Client: The target is an MPN domain-containing protein from a Gemmatimonadota bacterium, possibly just one domain of it: MYRAHRRRSEALRPVWVRLIKEVDPSQPEPVQVRGPQDAVNLLRERAARELIEVFYVIALNSQSRVIAIQEVTRGILNSSLVHPREVFRLAIAFGAAGIIVAHNHPSGDPTPSADDRAITRQLVDAGRLLDIPVYDHLILGAARYLSFAEAGLL

My starting design is a 77-residue minibinder: SSSSDVVYSEEEIYELAERIREFGFDVEILYDEEDNIILIVDPVPNEDGTMSGQLFTFDEEGRQTTFRGILEEIERQ

Structure prediction before any mutation:
């Protein structure tokens, strides 16, 4: 049987595969994230120690339980330092259902910058394509935080 | 809308792969035993010769399903 694939446009020999296993990341964790405050509680102590901006990712399973927490980058945050591949790396590796991203403002003021908004849009767009939604972006100030989701900014 | 509600034509699947690559991900286009397209994002070779990655599969109607999985390369008959 001849195939009607787009062989010409790819110019390479096709690779055929068989699915062996669907990986289930359901290993239980005690921590469930039901809202922004839960995610803040996971990060507050480590973020409070930082004198510079640090960008964090919380990877969650389909039951909103924490699979992993990772620091992705340090320093002045903008779209050239926050790369979608690095943000999603652990989520892809562990089969996360979605992620929450967060960073601190050492000034204590959680108001989003233009760069914070641009980074958020970029990551939300990447997550939509990957089918790993970004549930929220949290900005951690001194005693306060801002949730992009709660603020209608996602 | 969520990606699970989206229906893809074959051409749209190739376009999806390119859009994902534009964000900096590695994407390979693979075929199952029935010649349906599978996308694998950021594939990692395992010691036993299989590959792990985030898989995009598509049903007869083009509806996408996404999950982490393990694939083995097979020979064409």
């Amino acid at each position: 049987m001849y195939r009607a694939h787009r062989r010409r446009s790819e110019a390479l020999r096709p690779v055929w595969v068989r699915l062996i296993k669907e990986v289930d990341p359901s290993q239980p964790e005690p921590v469930q994230v039901r809202g922004p405050q839960d995610a803040v509680n996971l990060l507050r102590e480590r973020a409070a120690r930082e004198l510079i901006e640090v960008f964090y990712v919380i990877a969650l399973n389909s039951q909103s339980r924490v699979i992993a927490i990772q620091e992705v980058t340090r320093g002045i945050l903008n779209s050239s330092l926050v790369h979608p591949r690095e943000v999603f790396r652990l989520a892809i590796a562990f089969g996360a259902a979605g992620i929450i991203v967060a960073h601190n403002h050492p000034s204590g003021d959680p108001t989003p910058s233009a760069d914070d908004r641009a980074i958020t849009r970029q990551l939300v767009d990447a997550g939509r394509l990957l089918d790993i939604p970004v549930y929220d972006h949290l900005i951690l100030g001194a005693a306060r935080y801002l949730s992009f989701a709660e603020a209608g900014l996602l | 809308s969520s990606s699970s509600d989206v229906v893809y034509s074959e051409e749209e699947i190739y376009e999806l792969a390119e859009r994902i690559r534009e964000f900096g991900f590695d994407v390979e286009i693979l075929y199952d035993e029935e010649d349906n397209i599978i996308l694998i994002v950021d594939p990692v070779p395992n010691e036993d010769g299989t590959m792990s990655g985030q898989l995009f599969t598509f049903d007869e109607e083009g509806r996408q399903t996404t999950f982490r999985g393990i694939l083995e390369e097979i020979e064409r008959q």

Where does it sit?

Consultant: Binder Phe23 and Phe25 rest on a largely hydrophobic helical patch that includes target Pro84, Phe88, Ile92, Leu129 and Leu130. The binder's first and last strands pair with the target stretch from Val15 to Lys21. All structures and binding effects here are computed, not measured.

Client: Binder Val41 only grazes target Ile92 and Leu130. Does Val41 to Tyr make a better binder?

Consultant: No, a poorer one is predicted, with no reliable pose. The ring may be too bulky here, so the starting sequence remains our working design.

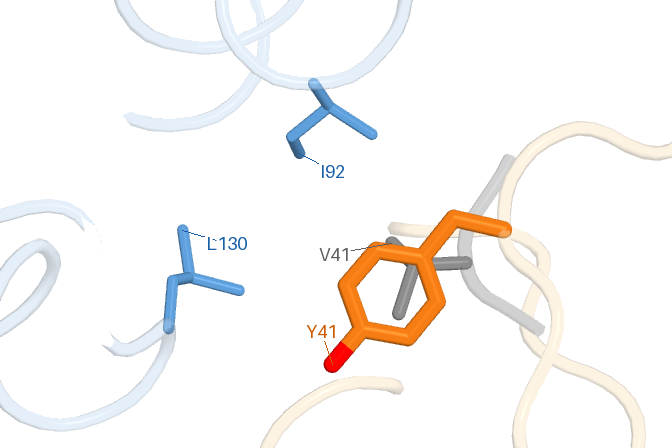
Binder Val41 to Tyr near target Ile92 and Leu130, with the old side chain gray, the new one orange and target residues blue. Throughout, dashed lines are the polar contacts of just the one model drawn; some don't hold up in repeat predictions, and the text doesn't count them.

Client: Binder Asp42, in a loop, forms a salt bridge with target Arg85. How would Asp42 to Gln fare?

Consultant: Likely better, by the predictions, so we keep it. Gln42 trades the salt bridge for packing against target Ile92. A longer, neutral side chain may suit the edge of this hydrophobic patch.

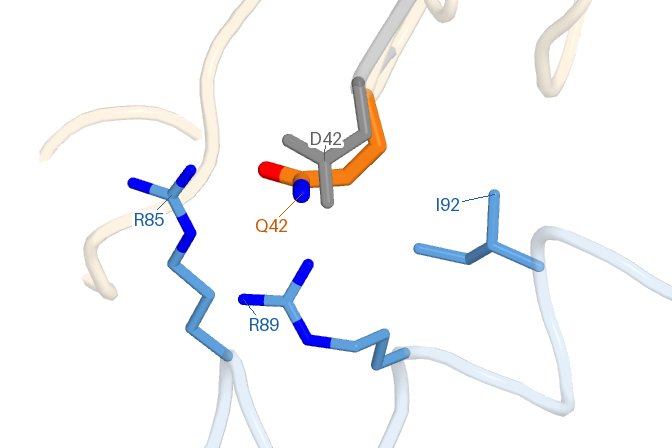
Binder Asp42 to Gln with target Arg85, Arg89 and Ile92.

Client: Evaluate Arg19 to Glu with Gly24 to Ala. The binder's helical Arg19 lies against target Leu129, and its loop Gly24 brushes target Arg85.

Consultant: The pair is predicted to underperform the working design badly. Glu19 still meets Leu129 and Ala24 gains a backbone hydrogen bond to Arg85, but binder Asp26 loses its salt bridge with that arginine. Either substitution could be responsible.

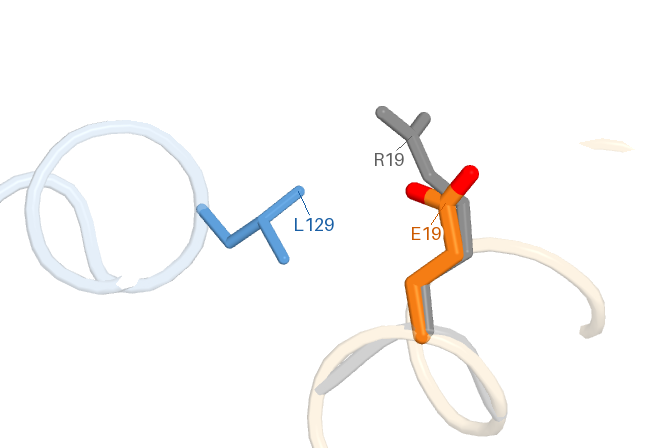
Binder Arg19 to Glu with target Leu129.

Client: Binder Glu28, on the first strand, has no lasting target contact. Is Glu28 to Asn a gain or a loss?

Consultant: Seemingly a wash in the predictions, so Glu28 stays. Asn makes no lasting contact either, which probably explains it.

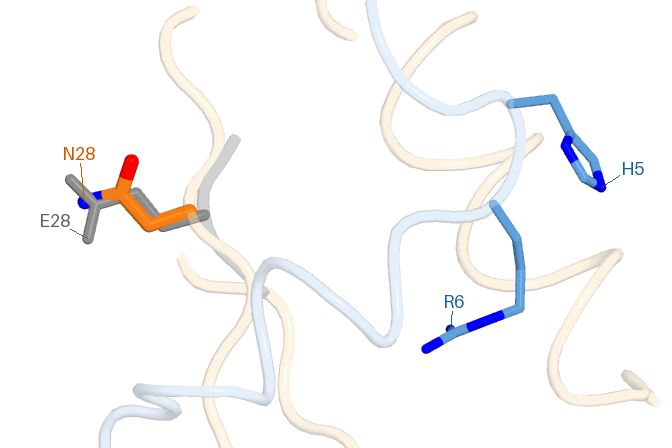
Binder Glu28 to Asn with target His5 and Arg6.

Client: Is Ser2 to Lys with Ile70 to Val better? Binder Ser2 skims target Asp131. Ile70, on the last strand, pairs with the backbone of target Ile20 and Lys21, and packs against both and Val23.

Consultant: Yes, it is predicted to be better, and both are carried forward. Lys2 hardly reaches Asp131, while Val70 keeps the pairing but leaves Val23. Binder Arg68 regains a hydrogen bond to the target Ile92 backbone. These contacts don't show which substitution helps.

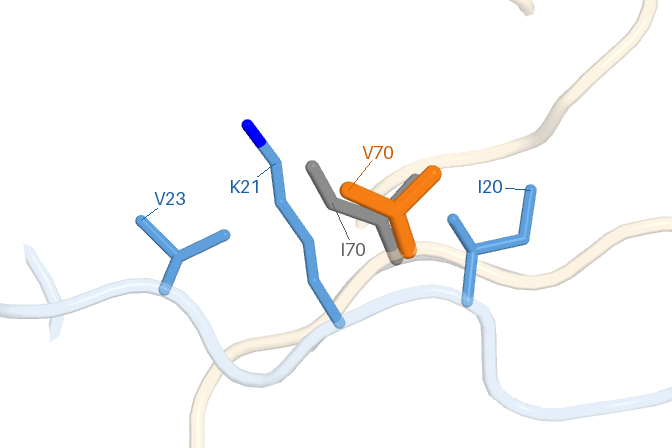
Binder Ile70 to Val with target Ile20, Lys21 and Val23.

Client: Binder Glu72 has backbone pairing and a salt bridge with target Arg18, and touches target Ile20. How would Glu72 to Tyr fare?

Consultant: It is modelled as better and joins the working design. The pose shifts, placing Tyr72 against target Val17 and Leu19. Binder Arg68 gains contacts with target Ala96, Ala97 and Asp131, while binder Tyr31 leaves target Pro14, Val15 and Trp16. Covering hydrophobic strand residues with a ring may outweigh those losses.

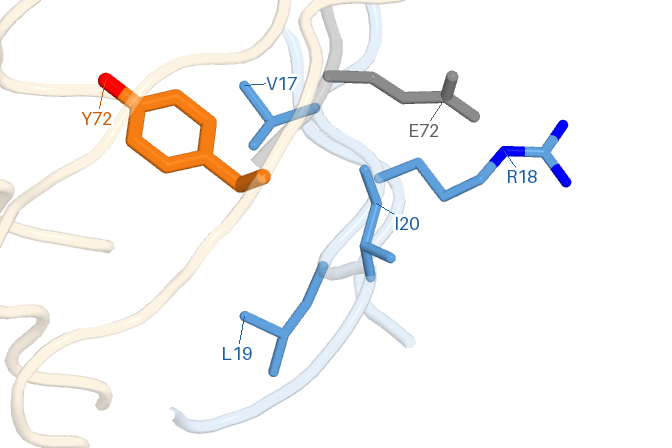
Binder Glu72 to Tyr with target Val17, Arg18, Leu19 and Ile20, the old binder overlaid on the new pose.

Client: Evaluate Gln42 to Met with Phe56 to Tyr. Binder Gln42 now touches target Arg85 and Ile92, and the strand residue Phe56 rests on target Leu130.

Consultant: The pair is expected to underperform by a wide margin. Met42 adds target Arg89, and Tyr56 hydrogen-bonds to the target Leu129 backbone. However, the pose moves and binder Gly69 loses its pairing with target Val23. That disruption may outweigh the additions, though neither substitution can be singled out.

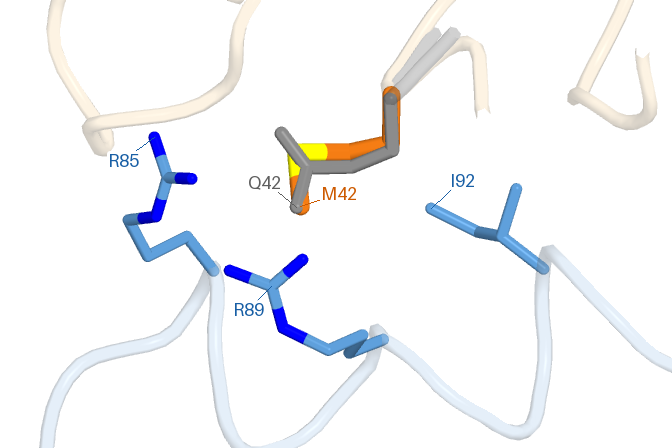
Binder Gln42 to Met with target Arg85, Arg89 and Ile92.

Client: Binder Leu16, in the helix, leans on target Leu129. Is Leu16 to Arg a gain or a loss?

Consultant: Neither, the predictions suggest, so Leu16 stays. Arg16 keeps the packing, presumably through its hydrocarbon stem, and adds a hydrogen bond to the Leu129 backbone without evident benefit.

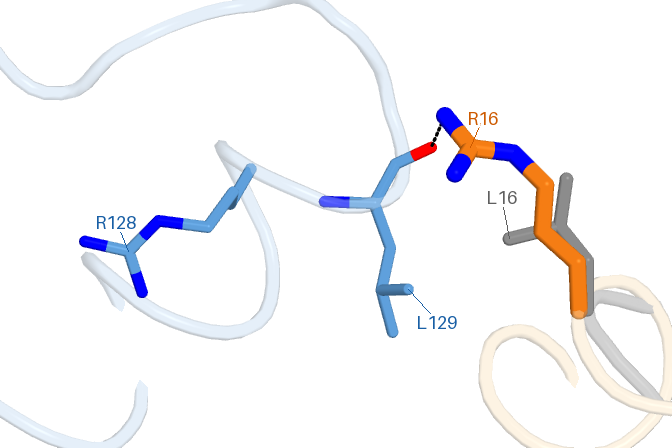
Binder Leu16 to Arg with target Arg128 and Leu129.

Client: Binder Tyr72 covers target Val17 and Leu19. Is Tyr72 to Asp better?

Consultant: No, it is predicted to be much poorer. Asp72 pairs with the target Arg18 backbone and touches target Ile20, much as the original Glu did. A short acid probably cannot replace the ring's hydrophobic packing.

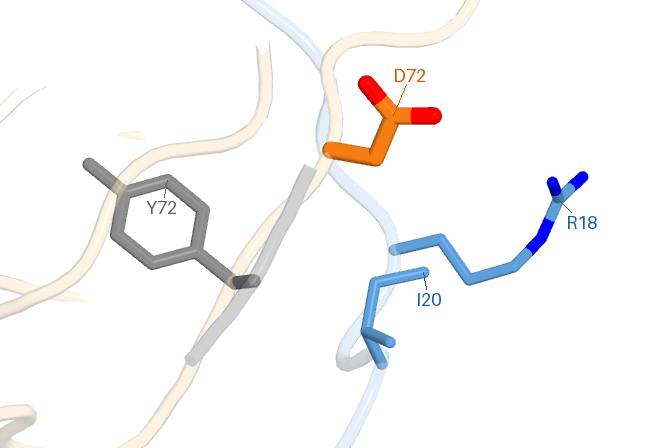
Binder Tyr72 to Asp with target Arg18 and Ile20, the old binder overlaid on the new pose.

Client: Binder Arg19 lies against target Leu129. How would Arg19 to Met fare alone?

Consultant: Likely far worse, as modelled. Met19 scarcely reaches Leu129, binder Leu16 loses it too, and binder Arg68 leaves target Ala96 and Ala97. Arginine's length or charge may help seat the helix, which would also fit the earlier variant containing Glu19.

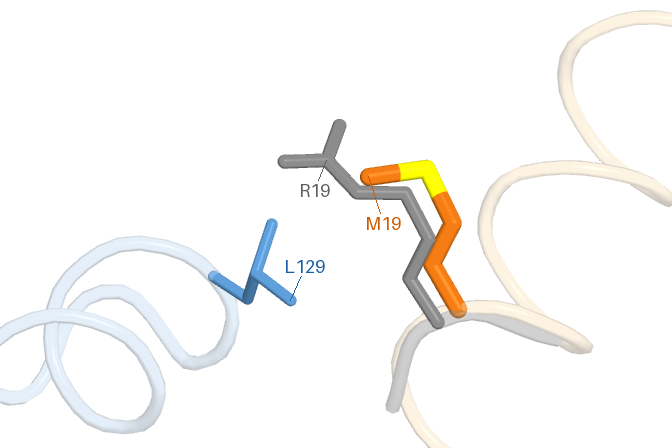
Binder Arg19 to Met with target Leu129.

Client: Evaluate Gly24 to Tyr, at the binder loop position that brushes target Arg85.

Consultant: It probably underperforms heavily, according to the predictions. Like Ala24, Tyr24 makes a backbone hydrogen bond to Arg85, but the pose shifts and binder Lys2 loses a salt bridge with target Asp131. The turn between binder Phe23 and Phe25 may need glycine's backbone freedom.

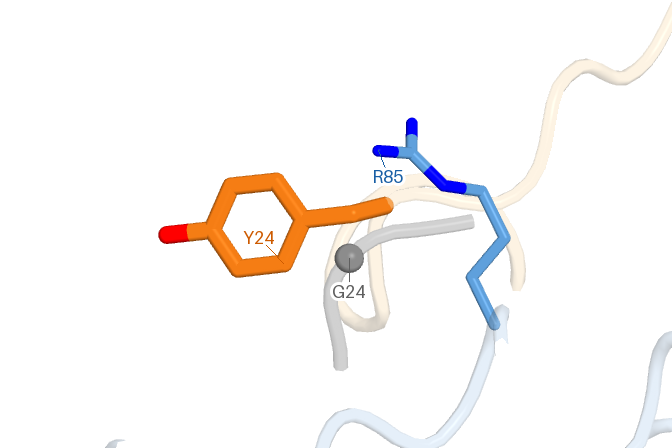
Binder Gly24 to Tyr with target Arg85.

Client: Is Lys2 to Tyr with Phe25 to Tyr a gain or a loss? Binder Lys2 has that salt bridge with target Asp131, and Phe25 nestles among target Pro84, Arg85, Phe88, Ile92 and Leu130.

Consultant: A large predicted loss, with no trustworthy pose. Burying a hydroxyl in that pocket could be costly, but so could removing the lysine's charge, and this variant cannot separate them.

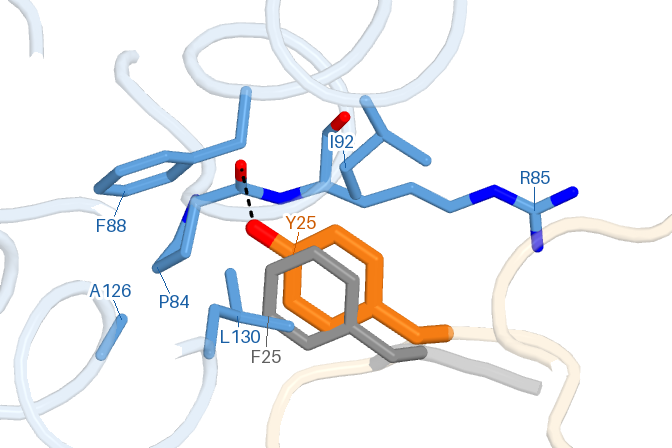
Binder Phe25 to Tyr with target Pro84, Arg85, Phe88, Ile92, Ala126 and Leu130.

Client: Binder Glu73 now has the backbone pairing and salt bridge with target Arg18, and touches target Ile20. Is Glu73 to Ala better?

Consultant: No, it is computed to be far poorer. The pose shifts, leaving Ala73 only glancing contact with target Val15 and Trp16. The acid may hold the last strand in register through Arg18.

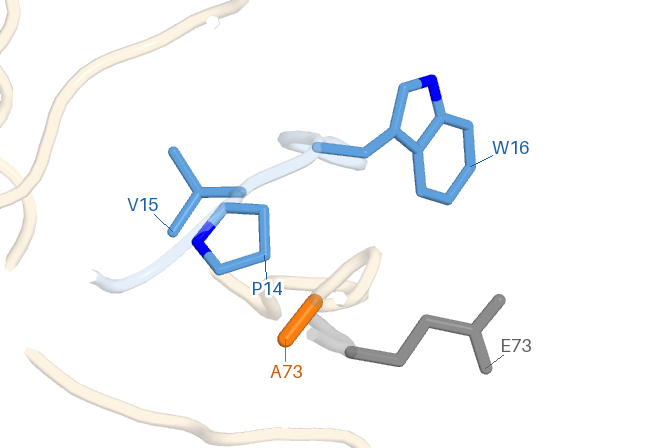
Binder Glu73 to Ala with target Pro14, Val15 and Trp16, the old binder overlaid on the new pose.

Client: How would Leu30 to Met with Phe56 to Ile fare? Binder Leu30, on the first strand, touches target Arg6 and Val17, while Phe56 rests on target Leu130.

Consultant: The predictions put it well below the working design. Met30 moves to target Ala4 and Val15, and Ile56 gives up Leu130, just skimming target Leu129. Losing the ring is a plausible cause, but Met30 may contribute.

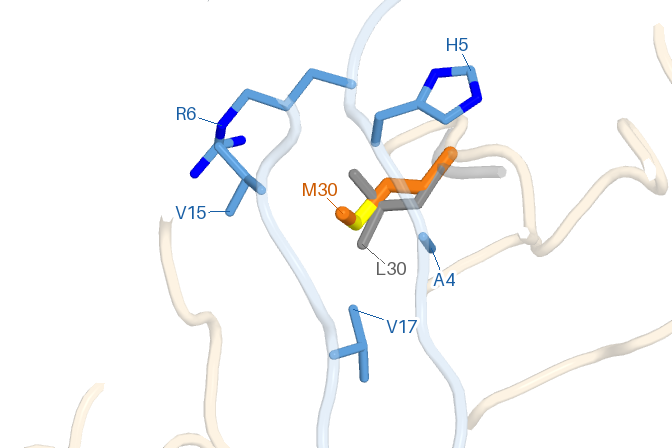
Binder Leu30 to Met with target Ala4, His5, Arg6, Val15 and Val17.

Client: Evaluate Val41 to Gly, where the binder only grazes target Ile92 and Leu130.

Consultant: It is expected to underperform severely, and no dependable pose emerges. Since both Tyr and Gly unsettle the complex, valine's size and preference for strands may support the binder's own fold.

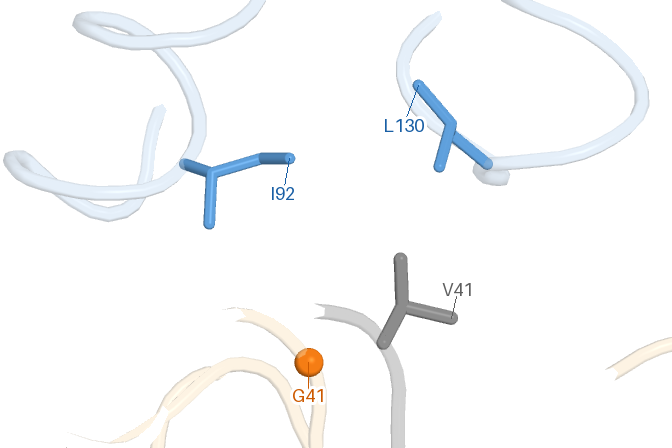
Binder Val41 to Gly with target Ile92 and Leu130.

Client: Is Leu30 to Phe with Phe67 to Leu a gain or a loss? Binder Leu30 touches target Arg6 and Val17, and the strand residue Phe67 touches target Tyr2, Leu19 and Glu22.

Consultant: Seemingly a gain in the predictions, so both are kept. Phe30 spreads across target Ala4, His5, Arg6 and Val15, while Leu67 retains only Tyr2. Binder Lys2 loses its salt bridge. The broader packing at position 30 may explain the gain, though neither substitution is isolated.

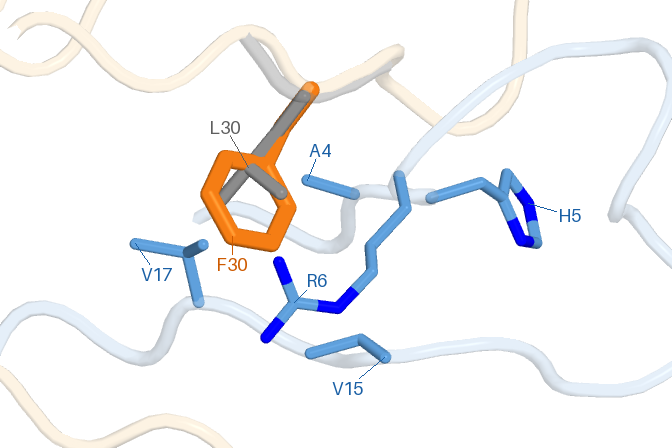
Binder Leu30 to Phe with target Ala4, His5, Arg6, Val15 and Val17.

Client: Binder Tyr72 now rests on target Val17. Is returning Tyr72 to Glu better?

Consultant: No, much poorer binding is predicted. The pose shifts, and Glu72 finds no stable contact, not even its original salt bridge. As with Asp, the loss of hydrophobic packing is the likely reason.

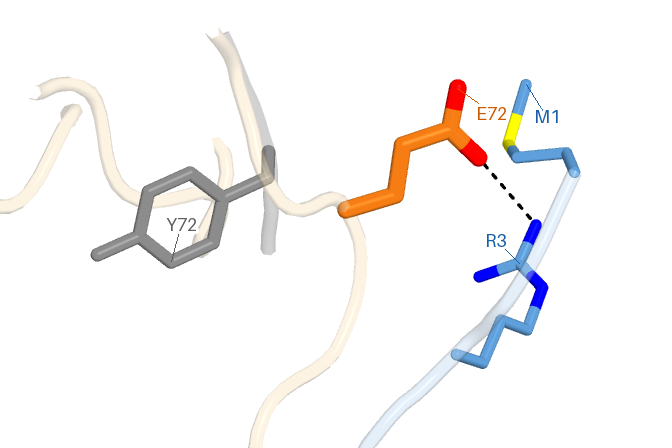
Binder Tyr72 to Glu with target Met1 and Arg3, the old binder overlaid on the new pose.

Client: Which design is best overall?

Consultant: The one combining Ser2 to Lys, Leu30 to Phe, Asp42 to Gln, Phe67 to Leu, Ile70 to Val and Glu72 to Tyr. It is predicted to bind far better than the start, with a confidently modelled interface: SKSSDVVYSEEEIYELAERIREFGFDVEIFYDEEDNIILIVQPVPNEDGTMSGQLFTFDEEGRQTTLRGVLYEIERQ

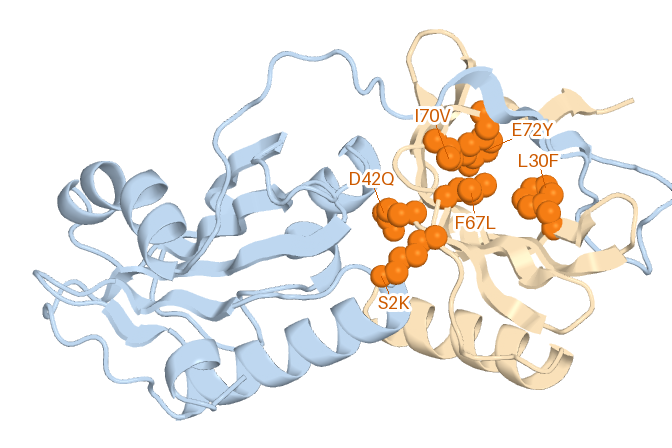
The final complex, with the target pale blue, the binder pale orange and side chains that differ from the start as orange spheres.

Client: What does this target want from a binder?

Consultant: The predictions favor hydrophobic cover on both surfaces. On the target's helices, that means binder Phe23, Phe25 and Phe56, although none is varied alone, with Arg19 against target Leu129 and neutral Gln42 against target Ile92. Along the target's strand, they favor binder Tyr72 on target Val17, beside an acid at binder position 73 for target Arg18. Binder Phe30 with Leu67 suits the target's N-terminal segment, and binder Arg68 ties into target Ala96 and Asp131.

They also favor keeping binder Gly24 and Val41, which hardly touch the target, while positions 16 and 28 tolerate the substitutions tried. They argue against acids at binder position 72, Met at 19, Ala at 73, and counting on an extra hydrogen bond to make up for disturbed packing.